# Side-chain swaps in a minibinder against a bacterial (2Fe-2S)-binding protein

The target was a bacterial (2Fe-2S)-binding protein.

Target sequence: MFVAEKKLIHVTSTSDIPNTGFSFEVKNRKIALYMIKDKVYALDDRCTHMRIQMTKGFRNGDIIGCPVHGALFDIATGKVLQAPAYRDIPTFDVIVKNGEVYFDTDQIVDAPELKF

Starting minibinder: SEELIRALRELGAKMLAIARELGDDLLIRKTNFYFDYAVAWARGEVSPEIKAEHIANHLRAAWSNVKKYVPREDVEKVIELVRRHQ

The predicted pose of the binder on its target:
Amino acid sequence: MFVAEKKLIHVTSTSDIPNTGFSFEVKNRKIALYMIKDKVYALDDRCTHMRIQMTKGFRNGDIIGCPVHGALFDIATGKVLQAPAYRDIPTFDVIVKNGEVYFDTDQIVDAPELKF
Amino acid sequence: SEELIRALRELGAKMLAIARELGDDLLIRKTNFYFDYAVAWARGEVSPEIKAEHIANHLRAAWSNVKKYVPREDVEKVIELVRRHQ
Repeated sequence: MFVAEKKLIHVTSTSDIPNTGFSFEVKNRKIALYMIKDKVYALDDRCTHMRIQMTKGFRNGDIIGCPVHGALFDIATGKVLQAPAYRDIPTFDVIVKNGEVYFDTDQIVDAPELKF
Repeated sequence: SEELIRALRELGAKMLAIARELGDDLLIRKTNFYFDYAVAWARGEVSPEIKAEHIANHLRAAWSNVKKYVPREDVEKVIELVRRHQ
């Protein structure tokens, strides 16, 4: 069994993550980083209702909201808390070393084309 | 506008009192979310691309969770002020 080496990118320092989230892009997909206390969470930066960018919205405690239609999500879990969204926001893993955030880009998979 | 911010805070306080009476911690948090955002918008503290109709959506979402206890007219009066703010 061979373990492929992760394709880590450096994203930002934990000290540079705004309360309303730090947006970055991997393979044309926007990802948002949030801090709760000393832990970093990564979520898709698009609302599951109409794909509005969530870091353009508002945060209150551990809840983030779509700025346009008012869907609400839990930061730590991505769970949907309020309509009109009905699906959770995808979450991702991050690696934090010495206050620096790294992201494994292999978590972002292009839509499969079945080439078999 | 001071009139809009006062109206938002009065409506928010009414809905929060209901959420507290119900003992629903998640509802309290969601109600705070919506009204804190609406006030921030009224103060020009959110992105300028956010329009009054977006805030109206938020206020209706907040109302929908307590519509058994709060007449629709109460939220629609505040939405009218929101629309005139812009």

Every structure and binding outcome here is a prediction from a modelled interface, not a measurement.

## Round 1: Arg20Lys

Carrying Arg20Lys, the binder was predicted to hold the target about as well as the reference, the best design so far and at this point the starting one. Neither side chain made lasting contact with the target from this position in helix 1. The swap conserved a positive charge away from the interface, which probably explains its neutrality. It was not kept.

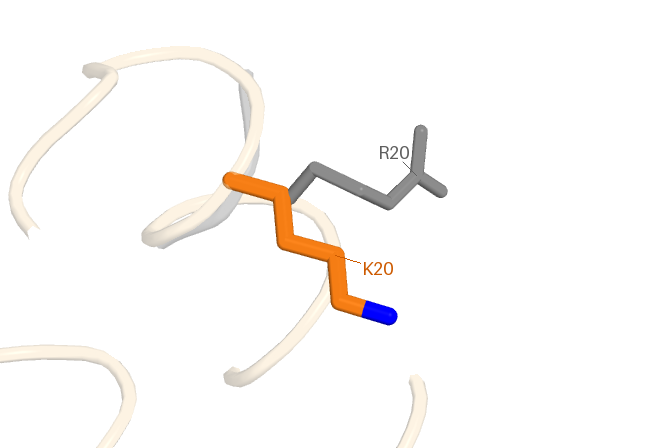
Arg20Lys is shown with the old side chain gray and the new one orange; target residues, blue in these close-ups, are too distant to appear. Throughout, dashed lines are the polar contacts of just the one model drawn; a bond that most other predictions lack is treated as absent in the text.

## Round 2: Arg72Glu

Arg72Glu amounted to a predicted improvement on the reference. Binder position 72, in helix 4, had no persistent contact with the target before or after, so contacts do not explain the gain. Reversing the charge might have altered long-range electrostatics or the binder's own helical packing. This variant became the reference.

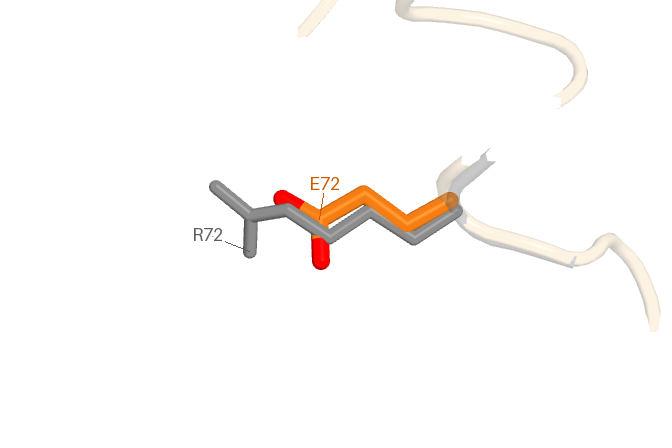
Arg72Glu is shown with no target residue near enough to draw.

## Round 3: Lys30Arg

After Lys30Arg, predicted affinity stood far below that of the reference. In helix 2, the lysine had packed against the target's Leu72 and Leu81 and formed hydrogen bonds to the Leu81 backbone and to Gln82. Arginine preserved those bonds and the Leu72 contact, but leaned on Gln82 in place of Leu81. So modest a change hardly accounts for the loss, although the broad guanidinium group may have fitted less well than a compact amine. Lysine stayed.

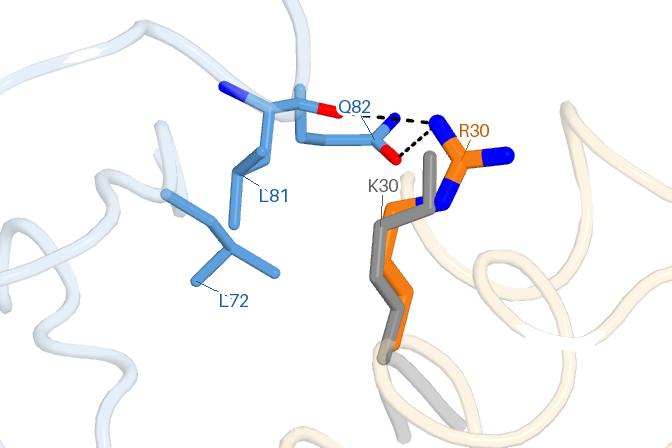
Lys30Arg is shown with target residues Leu72, Leu81 and Gln82.

## Round 4: Tyr37Val

Set against the reference, Tyr37Val came out about equivalent in predicted binding. Like tyrosine, valine rested against the target's Phe58 from helix 2. The binder's Val46 and Ile50 also reached that ring, while its Asp36 lost touch with it. Nonpolar neighbours may thus have compensated for the smaller side chain. The swap was not adopted.

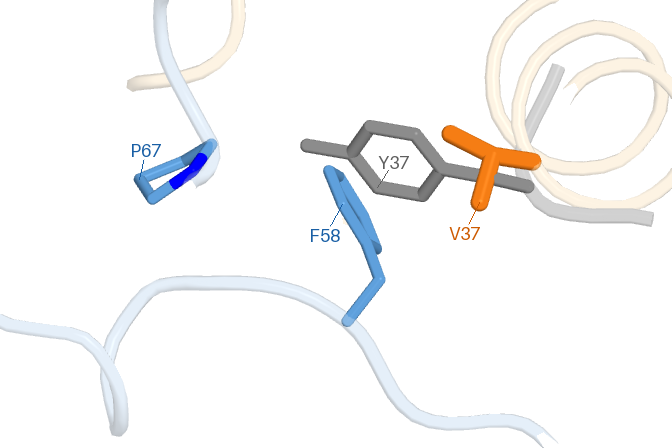
Tyr37Val is shown with target residues Phe58 and Pro67.

## Round 5: Lys30Trp

The Lys30Trp variant had much lower predicted affinity than the reference. It could not be placed reliably on the target, leaving no new contacts to read. A rigid indole was presumably a poor substitute for a flexible chain that could lie along the target's leucines and still donate hydrogen bonds at its tip. The reference stood.

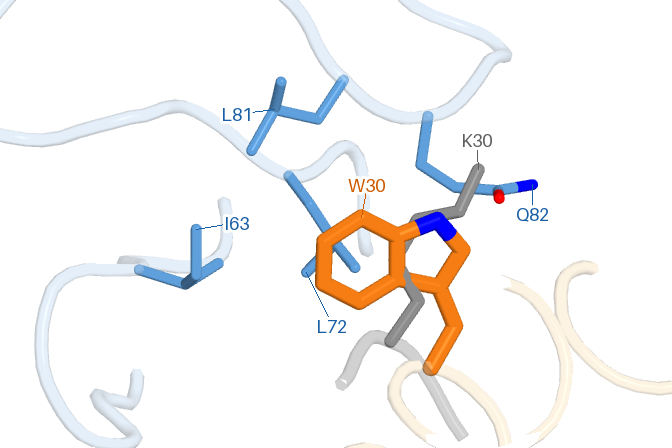
Lys30Trp is shown with target residues Ile63, Leu72, Leu81 and Gln82.

## Round 6: Arg29Leu and Lys30Ile

Together, Arg29Leu and Lys30Ile were predicted to disfavor complex formation strongly, and no dependable binding arrangement emerged. The binder's Arg29 had lain against the target's Ile63, near the acidic Asp62 and Asp74. The swaps removed neighbouring positive charges from helix 2, along with the lysine's capacity for hydrogen bonding. Their separate effects could not be resolved, and both were discarded.

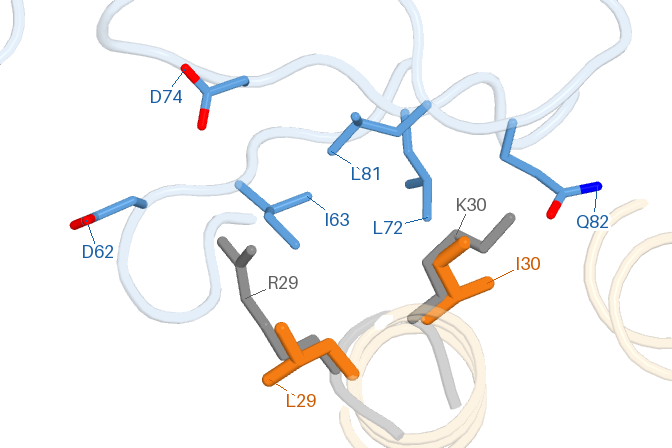
Arg29Leu and Lys30Ile are shown with target residues Asp62, Ile63, Leu72, Asp74, Leu81 and Gln82.

## Round 7: Lys30Thr

With Lys30Thr, the binder formed a far weaker predicted interaction than the reference did. Threonine still touched the target's Leu72, but the hydrogen bonds to the target's Leu81 and Gln82 disappeared. The short, branched side chain apparently lacked the reach, although arginine had shown that making those bonds was not sufficient. Lysine was retained.

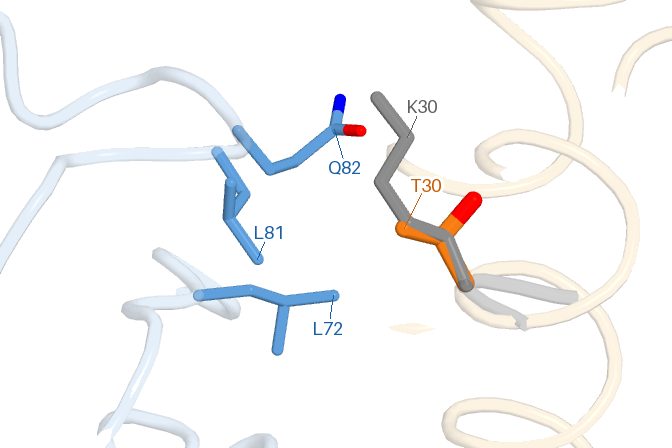
Lys30Thr is shown with target residues Leu72, Leu81 and Gln82.

## Round 8: Phe33Ile

Phe33Ile was, by prediction, a neutral change. From helix 2, phenylalanine had covered a broad target patch comprising Phe58, Arg59, Asn60, Ile63, Ile64, Gly65 and Leu72. Isoleucine reached only Phe58, Asn60 and Ile63, and the binder's Asp36 lost its hydrogen bond to the target's Asn60.

Meanwhile, the binder's Arg29 gained a salt bridge to the target's Asp62 and a hydrogen bond to its Asn60 backbone. These may have offset the smaller hydrophobic footprint. The reference kept phenylalanine.

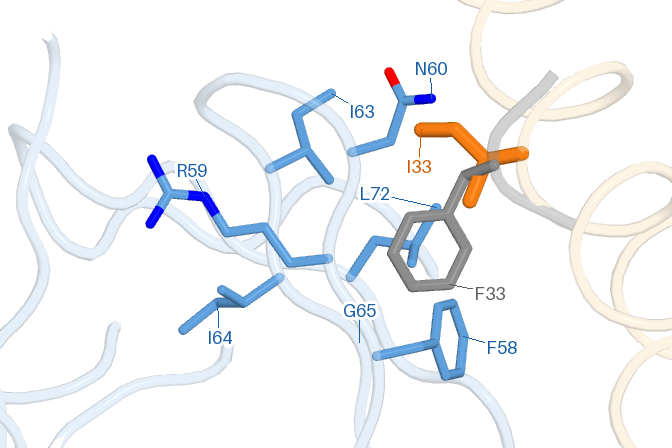
Phe33Ile is shown with target residues including Phe58, Asn60, Ile63 and Leu72.

## Round 9: Arg29Leu and Asn57Arg

Following Arg29Leu and Asn57Arg, computed affinity lay well beneath that of the reference, and the binder's placement was uncertain. Its Asn57, in helix 3, had formed a hydrogen bond to the target's Val68 backbone and packed against His69 beside it. Arginine may have been too long there, or the lost charge at binder position 29 may have mattered more. Neither swap was carried forward.

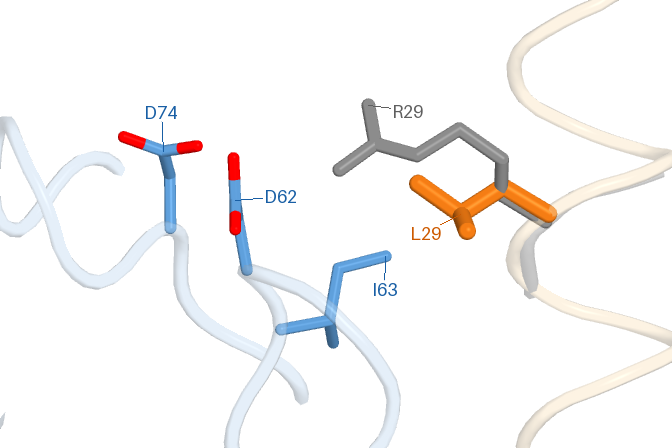
Arg29Leu, laid onto the earlier design's pose, is shown with target residues Asp62, Ile63 and Asp74.

## Round 10: Arg29Glu and Asp36Leu

The pairing of Arg29Glu with Asp36Leu compared very poorly with the reference in predicted binding and yielded no trustworthy complex. Glutamate would have brought negative charge near the target's Asp62 and Asp74. Leucine, further along helix 2, could not reproduce the aspartate's hydrogen bond to the target's Asn60. Either could have contributed, and both were dropped.

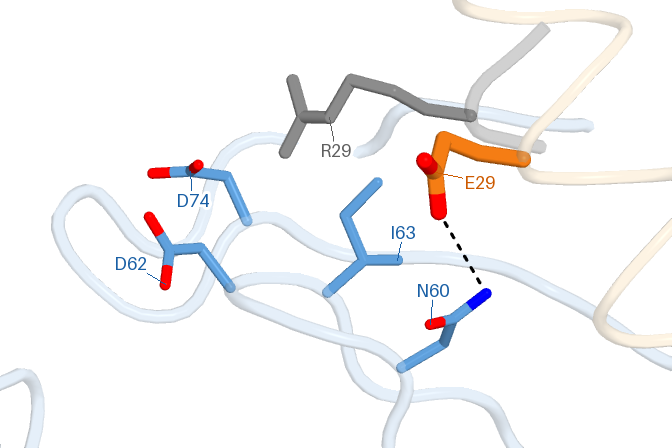
Arg29Glu is shown with target residues Asn60, Asp62, Ile63 and Asp74.

## Round 11: Lys30Ser and Asp36Ile

The variant bearing Lys30Ser and Asp36Ile showed much lower modelled affinity than the reference, with no well-defined position on the target. Serine was probably too short to replace the lysine's contacts, and isoleucine offered no polar partner to the target's Asn60. Earlier swaps at binder position 30 had been very costly alone, so the result said little about isoleucine. The reference was unchanged.

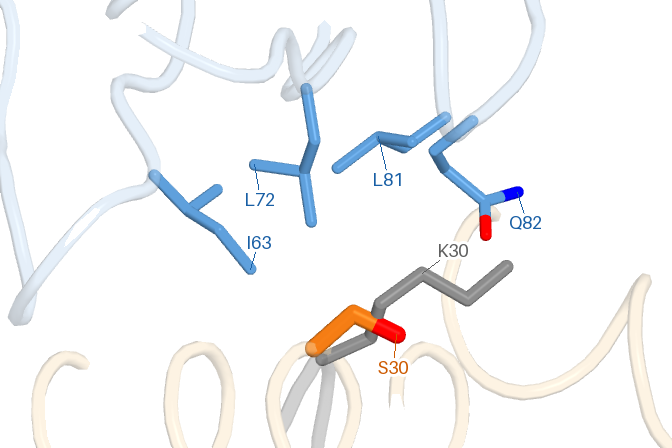
Lys30Ser is shown with target residues Ile63, Leu72, Leu81 and Gln82.

## Round 12: Ala61Tyr

Ala61Tyr was predicted to disfavor complex formation relative to the reference. The alanine in helix 3 had only grazed the target's Gln82, whereas tyrosine packed against its Ala83 and Pro84. However, the binder's Asn57 lost hold of the target's Val68 and His69, and the binder's His58 lost a hydrogen bond to the target's Cys66 backbone. The bulky ring may have won its new contacts by displacing the helix. Alanine stayed.

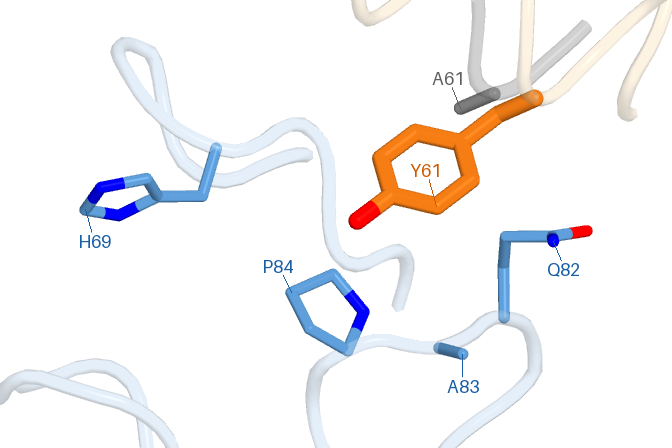
Ala61Tyr is shown with target residues His69, Gln82, Ala83 and Pro84.

## Round 13: Arg29Asn

Carrying Arg29Asn, the binder was predicted to engage the target far more weakly than the reference, and its docking was unreliable. Here the arginine was replaced alone, showing that a change at this position could suffice for a large loss. Asparagine had neither the long stem that lay against the target's Ile63 nor a charge to complement the nearby aspartates, and either might have mattered. Arginine remained.

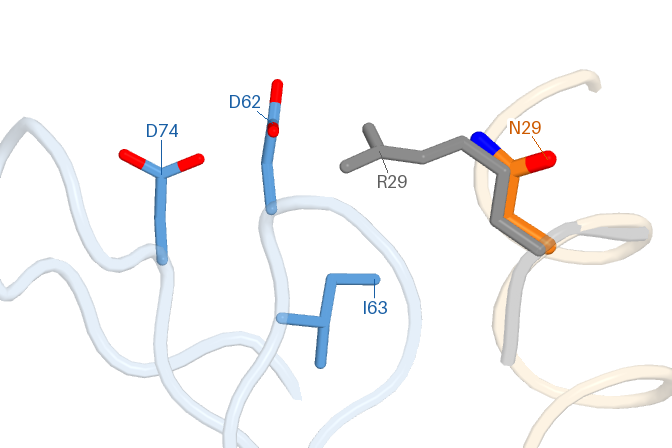
Arg29Asn is shown with target residues Asp62, Ile63 and Asp74.

## Round 14: Lys30Gln and Tyr37Glu

The predicted result of Lys30Gln with Tyr37Glu was a setback. Glutamine preserved the hydrogen bonds to the target's Leu81 backbone and Gln82, but lacked lysine's charge. Glutamate still touched the target's Phe58, though a carboxylate is generally a poor partner for a nonpolar ring.

The binder's Arg29 gained a salt bridge to the target's Asp74, while helix 3 lost hydrogen bonds to the target's Cys66 and Val68 backbones. The loss could not be assigned to either swap, and neither was kept.

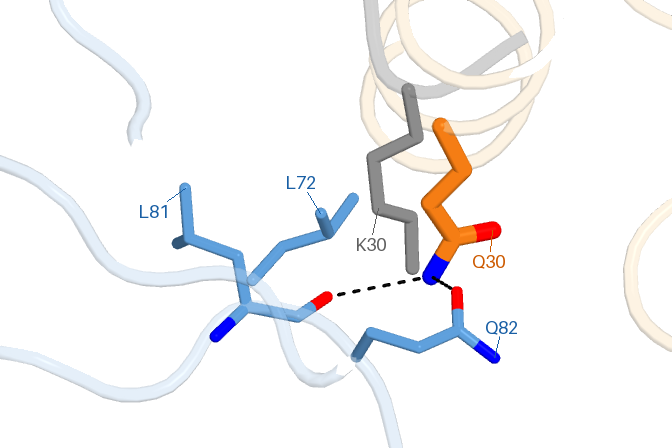
Lys30Gln is shown with target residues Leu72, Leu81 and Gln82.

## Round 15: Arg29Ala and His54Ile

After Arg29Ala and His54Ile, expected affinity fell far short of the reference. Alanine scarcely reached the target's Ile63. In helix 3, isoleucine only brushed the target's Pro67 and Val68, where histidine had packed against Val68. That helix also lost its hydrogen bonds to the target's Cys66 and Val68 backbones. Removing the arginine might have been enough, so the isoleucine's share remained unknown. Both swaps were set aside.

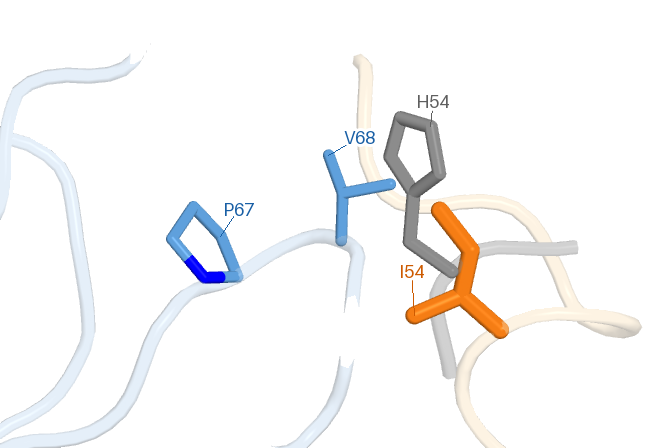
His54Ile is shown with target residues Pro67 and Val68.

## Round 16: Leu26Phe

Compared with the reference, Leu26Phe fared much worse in predicted binding and gave no credible placement. The leucine in helix 2 had packed against the target's Leu81, as did the binder's Lys30. Since phenylalanine is also hydrophobic, size or shape was the likelier problem, perhaps through crowding of that shared site. Leucine was retained.

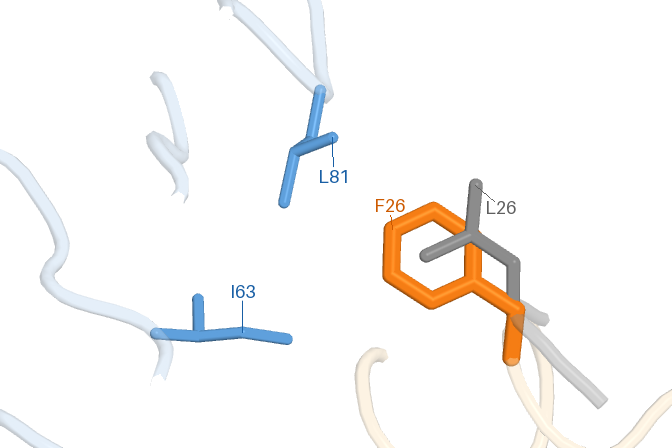
Leu26Phe is shown with target residues Ile63 and Leu81.

## Round 17: Phe33Asn and His54Tyr

For the variant with Phe33Asn and His54Tyr, computed affinity was far lower than for the reference, and the complex was poorly defined. Asparagine would have set a small polar amide on the largely nonpolar target patch that had accepted both phenylalanine and isoleucine. That was a plausible cause, but a larger ring beside the target's Val68 could also have interfered. Neither swap was adopted.

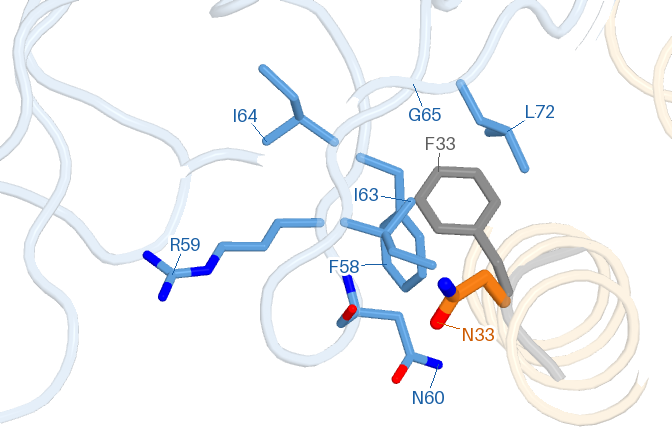
Phe33Asn, laid onto the earlier design's pose, is shown with target residues including Phe58, Asn60, Ile63 and Leu72.

## Round 18: Ser47Asn and His58Asn

Together, Ser47Asn and His58Asn were predicted to favor complex formation over the reference. In the binder's loop before helix 3, serine had made no stable contact, whereas Asn47 formed a hydrogen bond to the target's Lys56 backbone. Within helix 3, histidine had bonded to the backbone at the target's Cys66, Pro67 and Gly70, and Asn58 kept only the Pro67 bond.

The binder's Tyr37 and Ile50 now packed against the target's Pro67, and its Val46 against the target's Phe58, although its Asn57 left the target's His69. The new loop bond, or closer seating around a smaller side chain, may have outweighed the lost contacts. Neither swap was tested alone, and both entered the new reference.

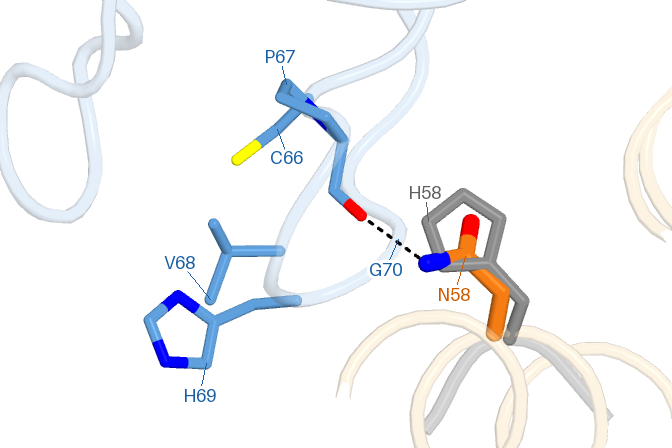
His58Asn is shown with target residues Cys66, Pro67, Val68, His69 and Gly70.

## Round 19: Asp36Ile and Val46Met

With Asp36Ile and Val46Met, the binder formed a weaker predicted interaction than the new reference. Both positions still touched the target's Phe58, but isoleucine could not keep the hydrogen bond to the target's Asn60. The binder's Ala40 also slipped off the target's Phe58, and its Asn47 lost the bond to the target's Lys56. The lost polar contacts or a loop disturbed by methionine could have been responsible. Neither swap was kept.

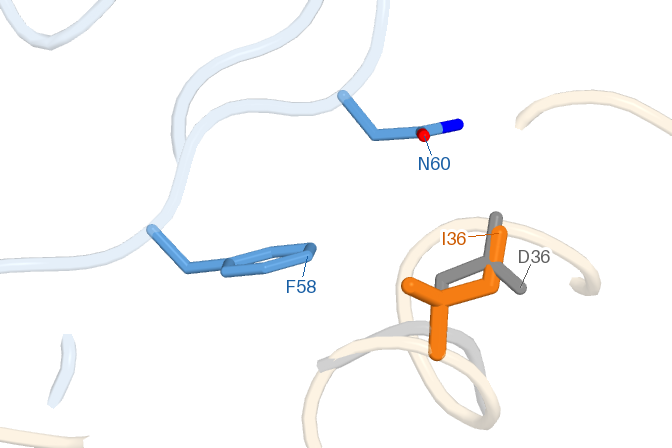
Asp36Ile is shown with target residues Phe58 and Asn60.

## The final design and what the target wants

The best design was that of round 18, carrying Ser47Asn, His58Asn and Arg72Glu. It had a confidently modelled interface and was predicted to bind far better than the starting design.

Final sequence: SEELIRALRELGAKMLAIARELGDDLLIRKTNFYFDYAVAWARGEVNPEIKAEHIANNLRAAWSNVKKYVPEEDVEKVIELVRRHQ

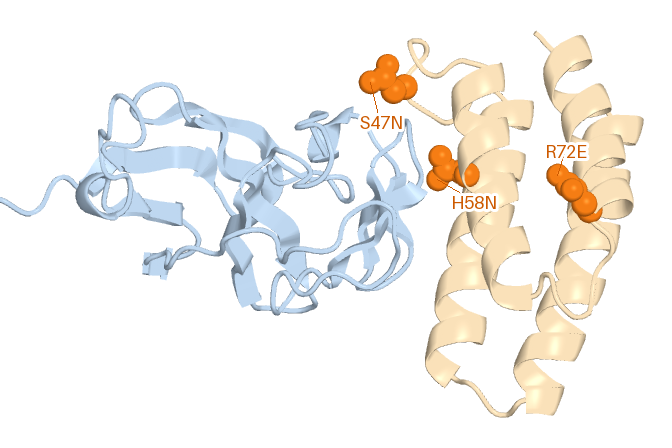
The final complex is shown with the target pale blue, the binder pale orange and the side chains that differ from the start as orange spheres.

The predictions favored an interface built on the binder's helix 2, with leucine at 26, arginine at 29 and lysine at 30. These met the target's Ile63, Leu72, Leu81 and Gln82, with acidic target residues nearby. Binder positions 33 and 37 suited hydrophobic side chains against the target's Phe58 and tolerated smaller aliphatic ones. The binder's Tyr34, bonded to the target's Gly70 backbone, and Asn65, bonded to the target's Gln82, were never varied.

Around this core, the predictions favored compact polar groups. The binder's Asp36 paired with the target's Asn60, while asparagines at binder positions 47, 57 and 58 bonded to the target's backbone at Lys56, Val68 and Pro67, respectively. These positions were changed only in combinations, so their individual worth remained uncertain. Glutamate was preferred to arginine at binder position 72 despite making no steady contact.

The predictions argued against replacing the binder's Arg29 or Lys30, even by arginine in the latter case, and against aromatic bulk at binder positions 26 and 61. They favored close fit and well-placed polar groups over simply adding hydrophobic surface.